# Nanobody replacements against a PemK/MazF family toxin

The target is a type II toxin-antitoxin system PemK/MazF family toxin from Actinomycetota.

Target sequence: MNRGDVYSIILPQNAGHEISGKRFAVILQSDAFLPRSVVIIAPTSQSARPIVLRPQIEIGGDITRVVLDQVRAVSIDRLKDHIGTIEVHEQWAIDDAIRALFGLN

Starting nanobody, numbered sequentially along the chain: QVQLQESGGGLVQAGGSLRLSCAKSGRWHAASAMGWFRQAPGKEREFVAAIKSDDGSTNYADSVKGRFTILRDKGMNTAYLQMNSLEPEDTAVYYCAARFDPEGPNPEYKFWGQGTQVTVSS

Co-folded model of the target and the binder:
Amino acid sequence: MNRGDVYSIILPQNAGHEISGKRFAVILQSDAFLPRSVVIIAPTSQSARPIVLRPQIEIGGDITRVVLDQVRAVSIDRLKDHIGTIEVHEQWAIDDAIRALFGLN
Amino acid sequence: QVQLQESGGGLVQAGGSLRLSCAKSGRWHAASAMGWFRQAPGKEREFVAAIKSDDGSTNYADSVKGRFTILRDKGMNTAYLQMNSLEPEDTAVYYCAARFDPEGPNPEYKFWGQGTQVTVSS
């Protein structure tokens, strides 16, 4: 498991507008802090509105968005199958969006 | 980016058995689902069977229930179709298909194999 890996995930249902159900998850946690029992991820959504905090990526021949405004920590047991790894330019877009999200330079 | 290769097709007598295999390779690893479809001459392609990665659930066309079994390996890199009690009506080209959309009923399969011929003689 490395930063930028894509896993399948089942996110818990809730009453809010948080992404739930069967999704892909991108590993955001630095390799220096992997493996852990709890892992920091961003879920994907094909229907997510295109804003700067939601970089576009390709998974399985489909375009989707990494929803960085819904970053969360999950139990590693929720990460099911390894799907693949994002491209370097996709990682750079995510890095830029993370900096913007947290007001970092 | 994903390649699917079917094998195990051929000629078999009615009442016989065949096992089809589908090997998946390429950039994307575990598929969300793998399925088998078939097309007889002069007919539309029809669904046969599918298996989901998440819970291992299976679904079959009514015409093959109780005779065919879909199986997979860990990681959804290989799917199998065990075909028992074959009938002449099962004669078709059998296609393997894969999708990576983790949700939705009857999702579109985006990756397809070249097909393998199954011929059931009386």

All structures and binding changes here are computed predictions, not laboratory measurements.

## Round 1: S32A and E103D

Is the S32A, E103D variant a stronger binder than the starting design?

Result: No, it is predicted to be about equivalent. In CDR1, S32 only grazes target F24, and alanine makes no lasting contact. In CDR3, the shorter D103 keeps the negative charge and brushes target K22 and R23, as glutamate does. The starting design remains the current lead.

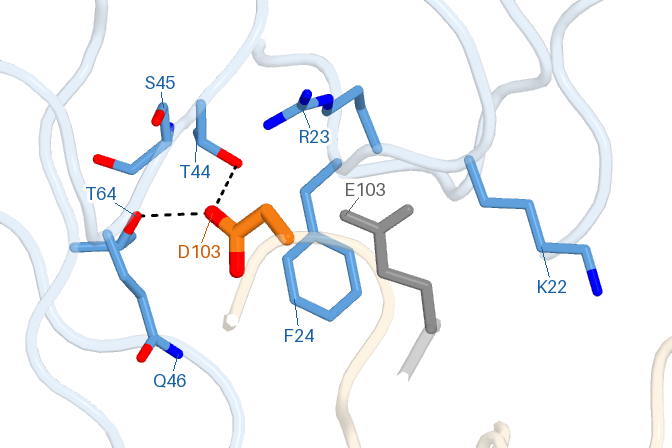
E103D near target K22, R23 and Q46, with the old binder overlaid on the new pose, the old side chain gray, the new one orange and target residues blue. Each close-up shows one of several predicted models, with close polar atoms joined by dashes; some don't hold up in repeat predictions, and the text doesn't count them.

## Round 2: A30P, S53T and E103K

What binding outcome is expected from A30P, S53T and E103K?

Result: Likely impaired relative to the current lead, which stays. In the lead, A30 rests against target D81, S53 in CDR2 hydrogen-bonds to it, and E103 lies beside target K22 and R23. The variant cannot be placed reliably. Those positive target residues may repel lysine, but proline's rigid backbone or threonine's extra methyl could also be responsible.

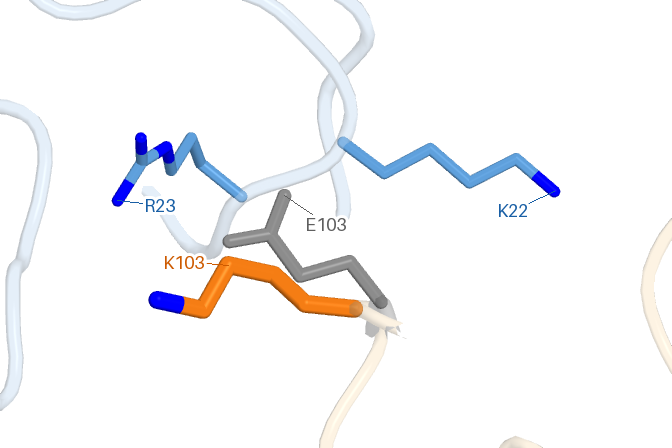
E103K with target K22 and R23.

## Round 3: W28G and A30V

How would binding shift if the binder took on W28G and A30V?

Result: It is predicted to weaken sharply, so neither is kept. In CDR1, W28 lies against target E58, I59, G60, I83 and G84, while A30 touches target D81. The variant's pose is uncertain. Losing tryptophan's broad ring is a plausible cause, though valine may also crowd its site.

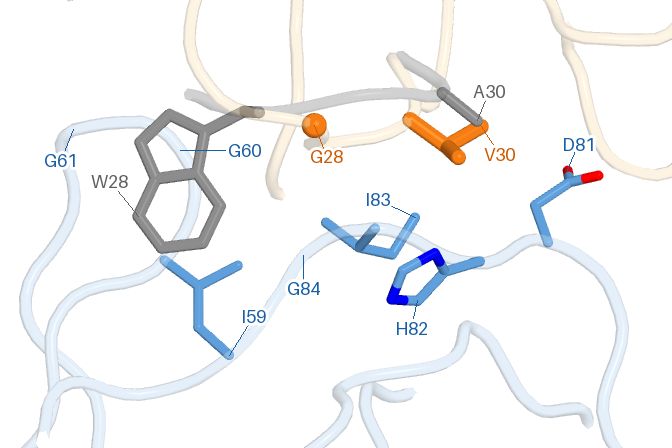
W28G and A30V overlaid on the earlier pose, near target I59, G60, D81 and I83.

## Round 4: S53N and K110I

Is pairing S53N with K110I harmful or helpful?

Result: Very harmful, by prediction, and the pair is dropped. In the current lead, S53 hydrogen-bonds to target D81, and K110 in CDR3 forms a salt bridge with target D62. No dependable pose emerges for the variant. Isoleucine cannot pair with a charge, and asparagine may be too long to reproduce serine's bond.

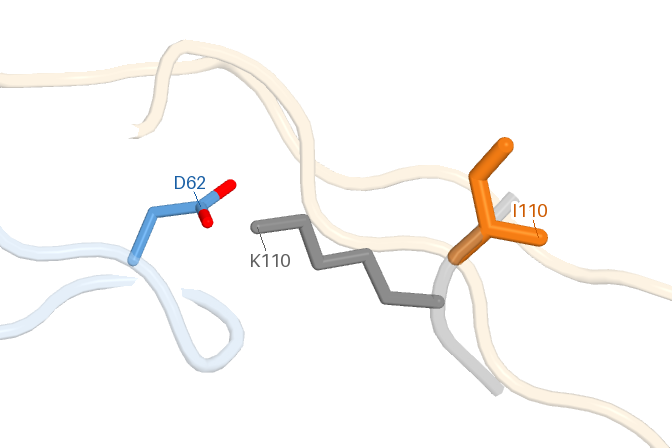
K110I overlaid on the earlier pose, beside target D62.

## Round 5: F100N and P102N

Put plainly, do F100N and P102N help or harm binding?

Result: They greatly harm predicted binding, so the current lead stands. Its F100 sits against target G60, and its P102 against target K22, R23 and F24. How the variant docks is unclear. Replacing both CDR3 rings with polar amides may cost packing or change the loop's shape.

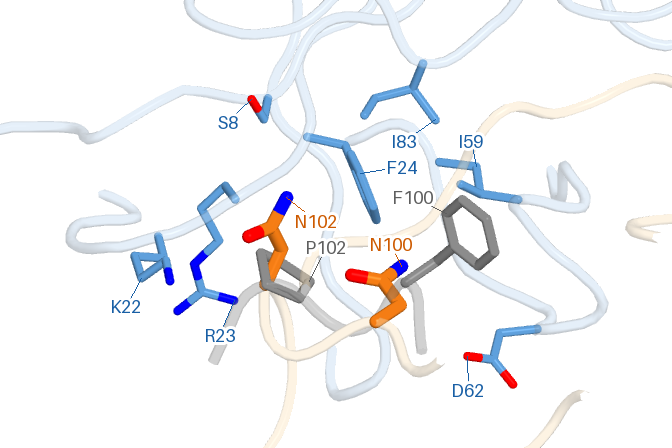
F100N and P102N with target K22, R23, F24 and I59.

## Round 6: D101N

How does D101N change affinity for the target?

Result: It raises predicted affinity, and this variant becomes the current lead. D101 in CDR3 has no stable partner, whereas N101 hydrogen-bonds to target Q46. Binder E103 also settles against target R23. Asparagine is similar in size to aspartate but can donate hydrogen bonds, and removing a negative charge near target D62 may help too.

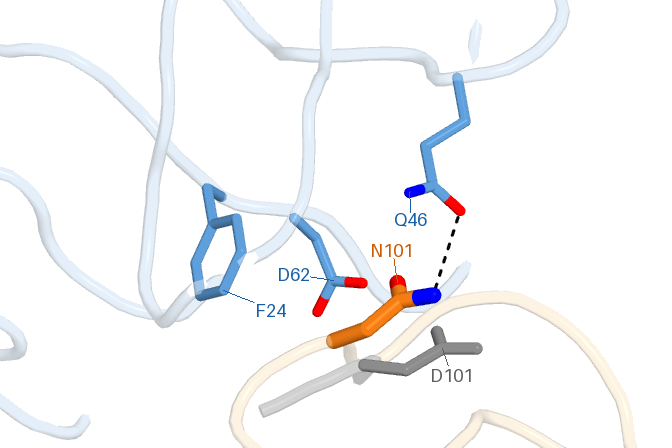
D101N with target F24, Q46 and D62.

## Round 7: R27K and W28I

Is the R27K, W28I variant a stronger binder than the current lead?

Result: No, it is predicted to be far weaker and is set aside. In CDR1, R27 hydrogen-bonds to the backbone of target T85 and forms a salt bridge with target E87, while W28 covers the patch around target I59 and I83. The variant has no trustworthy pose. Charge and hydrophobicity are preserved, which suggests that shape matters at one or both positions.

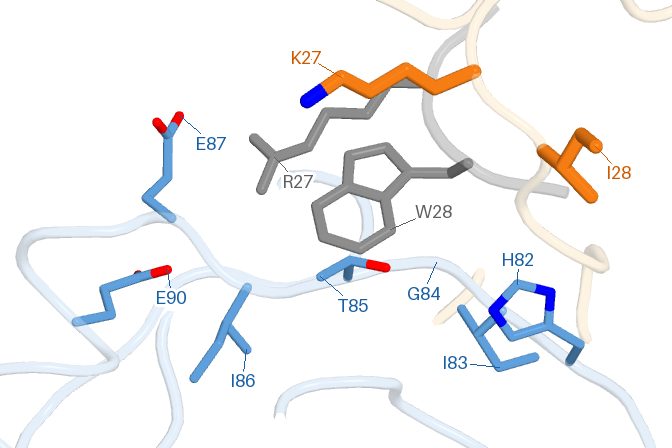
R27K and W28I overlaid on the earlier pose, near target I83, T85 and E87.

## Round 8: S53A and F111L

What binding outcome is expected from S53A and F111L?

Result: Likely much impaired, so neither is carried forward. Alanine lacks the hydroxyl that links S53 to target D81. In CDR3, F111 lies on target G60 and G61, where the absence of side chains leaves backbone open to a flat ring. Neither new residue holds a target contact, and either loss could explain the drop.

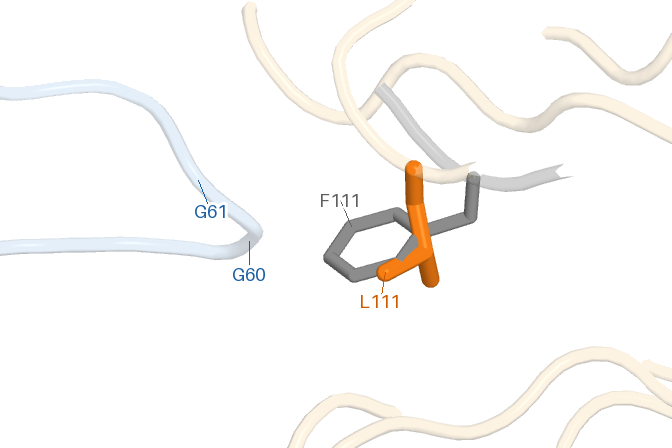
F111L with target G60 and G61.

## Round 9: R27Y

How would binding shift if the binder took on R27Y?

Result: It is expected to weaken greatly, so arginine stays. The variant's placement is unresolved, but this lone replacement shows that position 27 matters. Tyrosine cannot reproduce the salt bridge to target E87, and its stiff ring may miss the backbone of target T85.

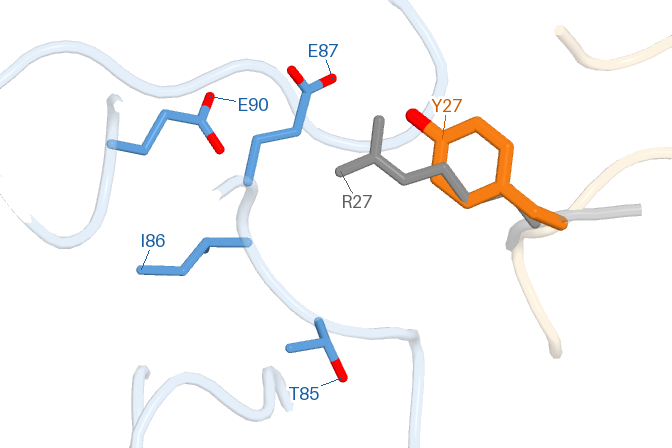
R27Y with target T85, I86, E87 and E90.

## Round 10: H29N, K52E and P107L

Is combining H29N, K52E and P107L harmful or helpful?

Result: Helpful, by prediction, and all three enter the current lead. In CDR1, N29 keeps histidine's packing and backbone bond with target I83, and trades packing against target H82 for a hydrogen bond. In CDR2, K52 has no lasting contact, while E52 grazes target K22, perhaps favored by its opposite charge. Binder D54 also gains packing against that lysine. Position 107 in CDR3 has no steady partner before or after. No single replacement can take the credit.

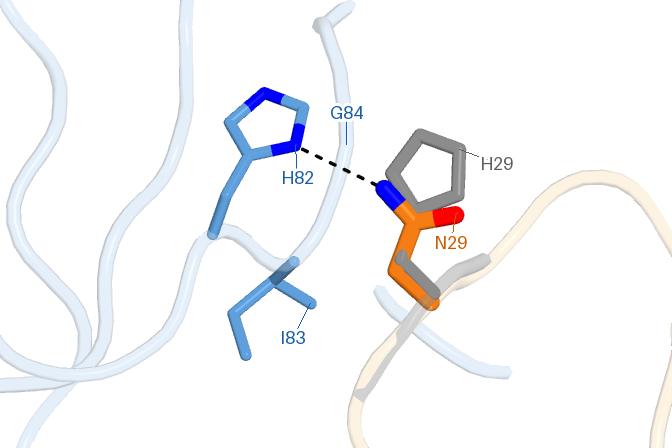
H29N with target H82, I83 and G84.

## Round 11: E103H and F111D

Put plainly, do E103H and F111D help or harm binding?

Result: They severely harm modelled binding and are discarded. In the current lead, E103 fits against target R23, S45 and Q46, forming a salt bridge with the arginine and a hydrogen bond to the glutamine's backbone. Histidine keeps only packing and a hydrogen bond with target R23. D111 hardly reaches target G60, giving up the ring's contact with both glycines. A new salt bridge from binder R27 to target E90 evidently does not compensate.

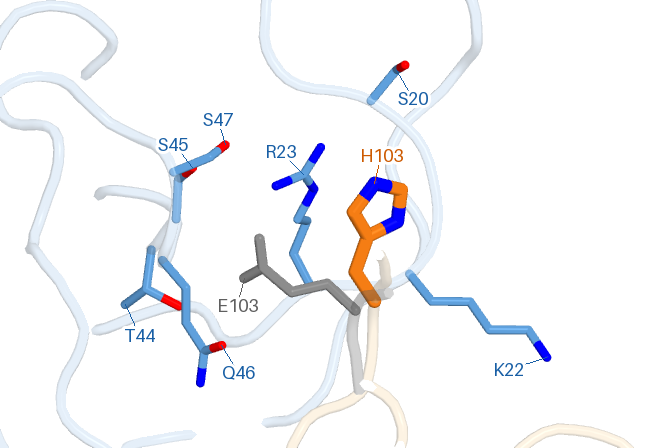
E103H with target R23, S45 and Q46.

## Round 12: N29D and F100Y

How do N29D and F100Y change affinity for the target?

Result: They raise computed affinity, and both join the current lead. D29 keeps asparagine's bonds to target H82 and I83 and adds packing against the histidine. Y100 rests on target G60, as phenylalanine does. New hydrogen bonds involving backbone link binder A30, N101 and K110 to target H82, D62 and G61, respectively, although binder R27 loses its packing against target E87. The gain may reflect a closer overall fit, arising from either replacement or both.

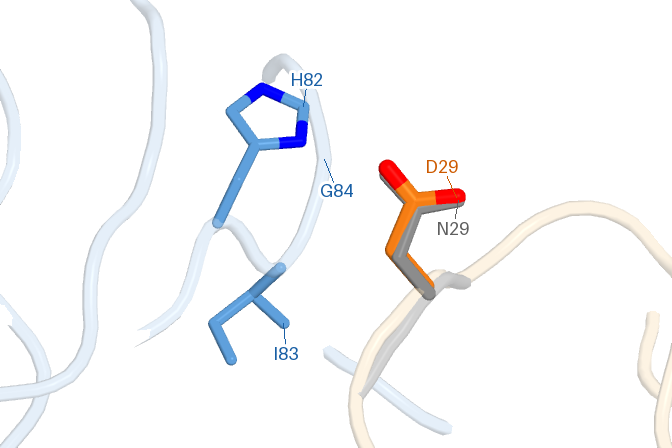
N29D with target H82, I83 and G84.

## Round 13: A30R, N101H and E103Y

Is the A30R, N101H, E103Y variant a stronger binder than the current lead?

Result: No, it is modelled as far weaker and is not kept. R30 gains a salt bridge to target D81 but loses the backbone bond to target H82. H101 packs more widely, against target F24, Q46, I59 and D62, yet no longer hydrogen-bonds to the glutamine. Y103 retains only packing against target R23. Binder S53 and K110 also lose hydrogen bonds, suggesting that the added bulk disturbs a polar network.

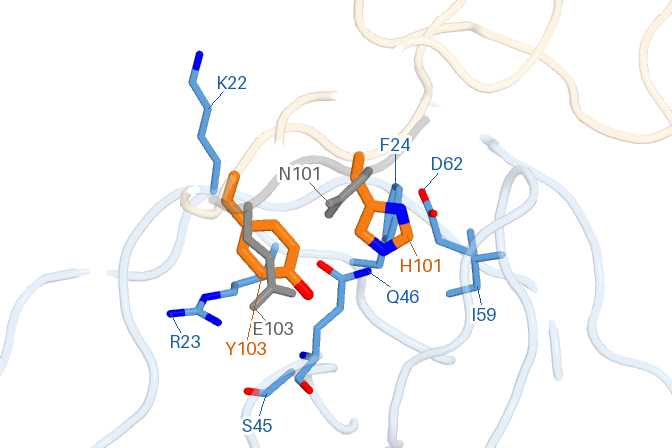
E103Y and N101H with target R23, F24, Q46 and D62.

## Round 14: D54Q

What binding outcome is expected from D54Q?

Result: Likely comparable to the current lead, which is retained. D54 in CDR2 forms a salt bridge with target K22. Glutamine instead hydrogen-bonds to target S8 and touches target I10, while binder E52 takes over the salt bridge. That handover may explain why the charge can be spared.

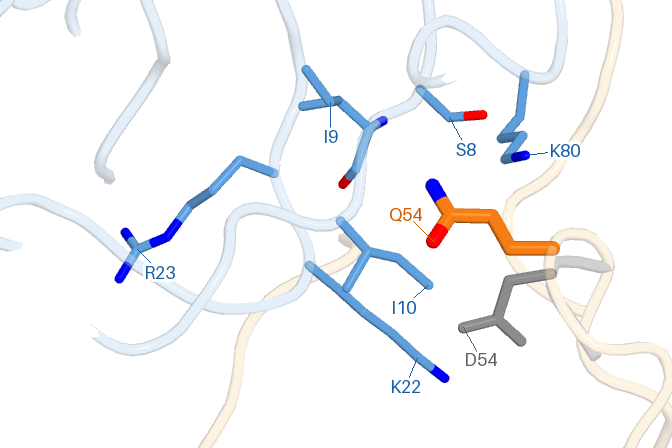
D54Q with target S8, I10 and K22.

## Round 15: P102I

How would binding shift if the binder took on P102I?

Result: It is not expected to shift, and proline stays. Isoleucine covers the same target residues, K22, R23 and F24, and binder Y100 gains contact with target I83. Nonpolar packing therefore seems to matter more here than proline's rigidity.

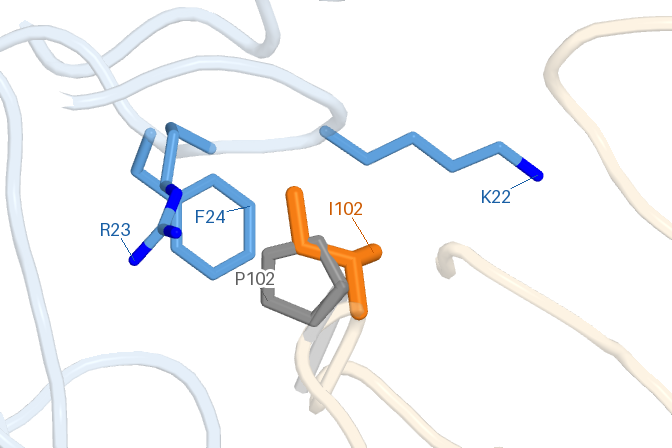
P102I with target K22, R23 and F24.

## Round 16: S32N, E103G and F111I

Is combining S32N, E103G and F111I harmful or helpful?

Result: Strongly harmful, by prediction, leaving the current lead in place. N32 adds a hydrogen bond to target K22 where serine has no stable contact, and I111 still touches target G60. Glycine, however, loses all of E103's contacts with target R23, S45 and Q46. That is a likely contributor, though binder S53 and K110 also lose hydrogen bonds.

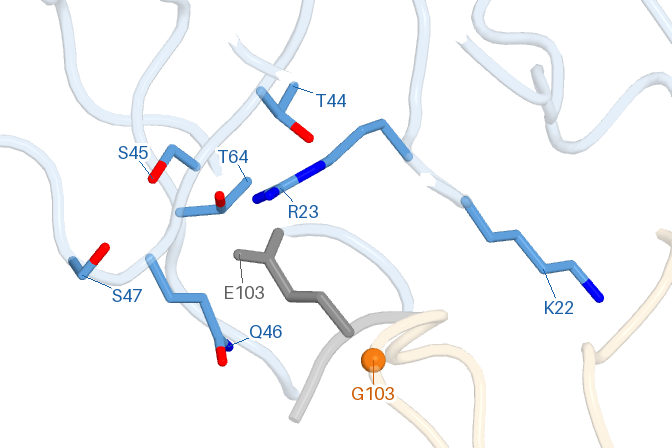
E103G with target R23, S45 and Q46.

## Round 17: Y100V and N101A

Put plainly, do Y100V and N101A help or harm binding?

Result: They do great harm to predicted binding, and neither is adopted. V100 still meets target G60, but A101 merely rests against target D62, without asparagine's hydrogen bonds to target Q46 and D62. Binder A30 and S53 also lose their bonds to target H82 and D81, so the smaller side chains may unsettle the wider interface.

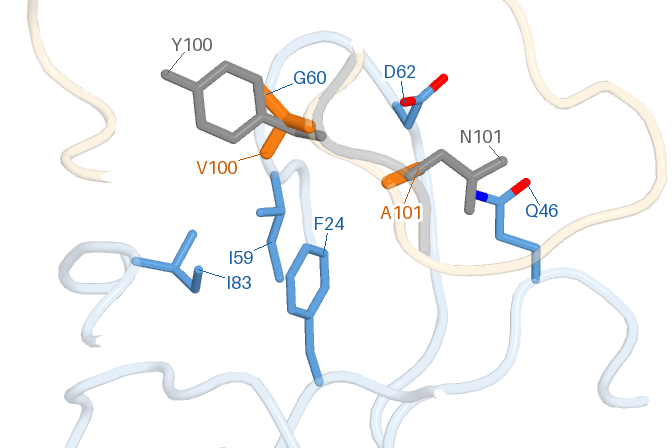
Y100V and N101A with target Q46, G60 and D62.

## The final design and what the target wants

The best design comes from round 12 and is predicted to bind far better than the start. Relative to the starting sequence, it carries H29D, K52E, F100Y, D101N and P107L.

Final sequence: QVQLQESGGGLVQAGGSLRLSCAKSGRWDAASAMGWFRQAPGKEREFVAAIESDDGSTNYADSVKGRFTILRDKGMNTAYLQMNSLEPEDTAVYYCAARYNPEGPNLEYKFWGQGTQVTVSS

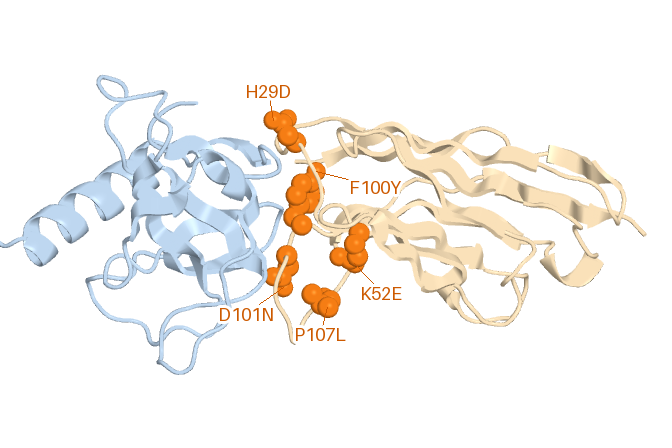
The whole final complex, with the target pale blue, the binder pale orange and side chains that differ from the start as orange spheres.

In CDR1, the predictions favor arginine at 27 for target T85 and E87, and tryptophan at 28 across the patch around target I59 and I83. A short hydrogen-bonding residue at 29 and a small one at 30 suit target D81 to I83. In CDR2, they favor serine at 53 for target D81 and an acid at 52 or 54 for target K22.

In CDR3, they favor aromatic rings at 100 and 111 over target G60, and proline or isoleucine at 102 against target K22 to F24. Polar partners complete the fit: asparagine at 101 for target Q46, glutamate at 103 for target R23, and lysine at 110 for target D62.

The predictions argue against removing the aromatic rings, giving up the charges at 27, 103 or 110, or adding bulk at the expense of hydrogen bonds. The preferences for R27 and N101 and the tolerance at 54 and 102 rest on single replacements. The others are inferred from combined changes and are less certain.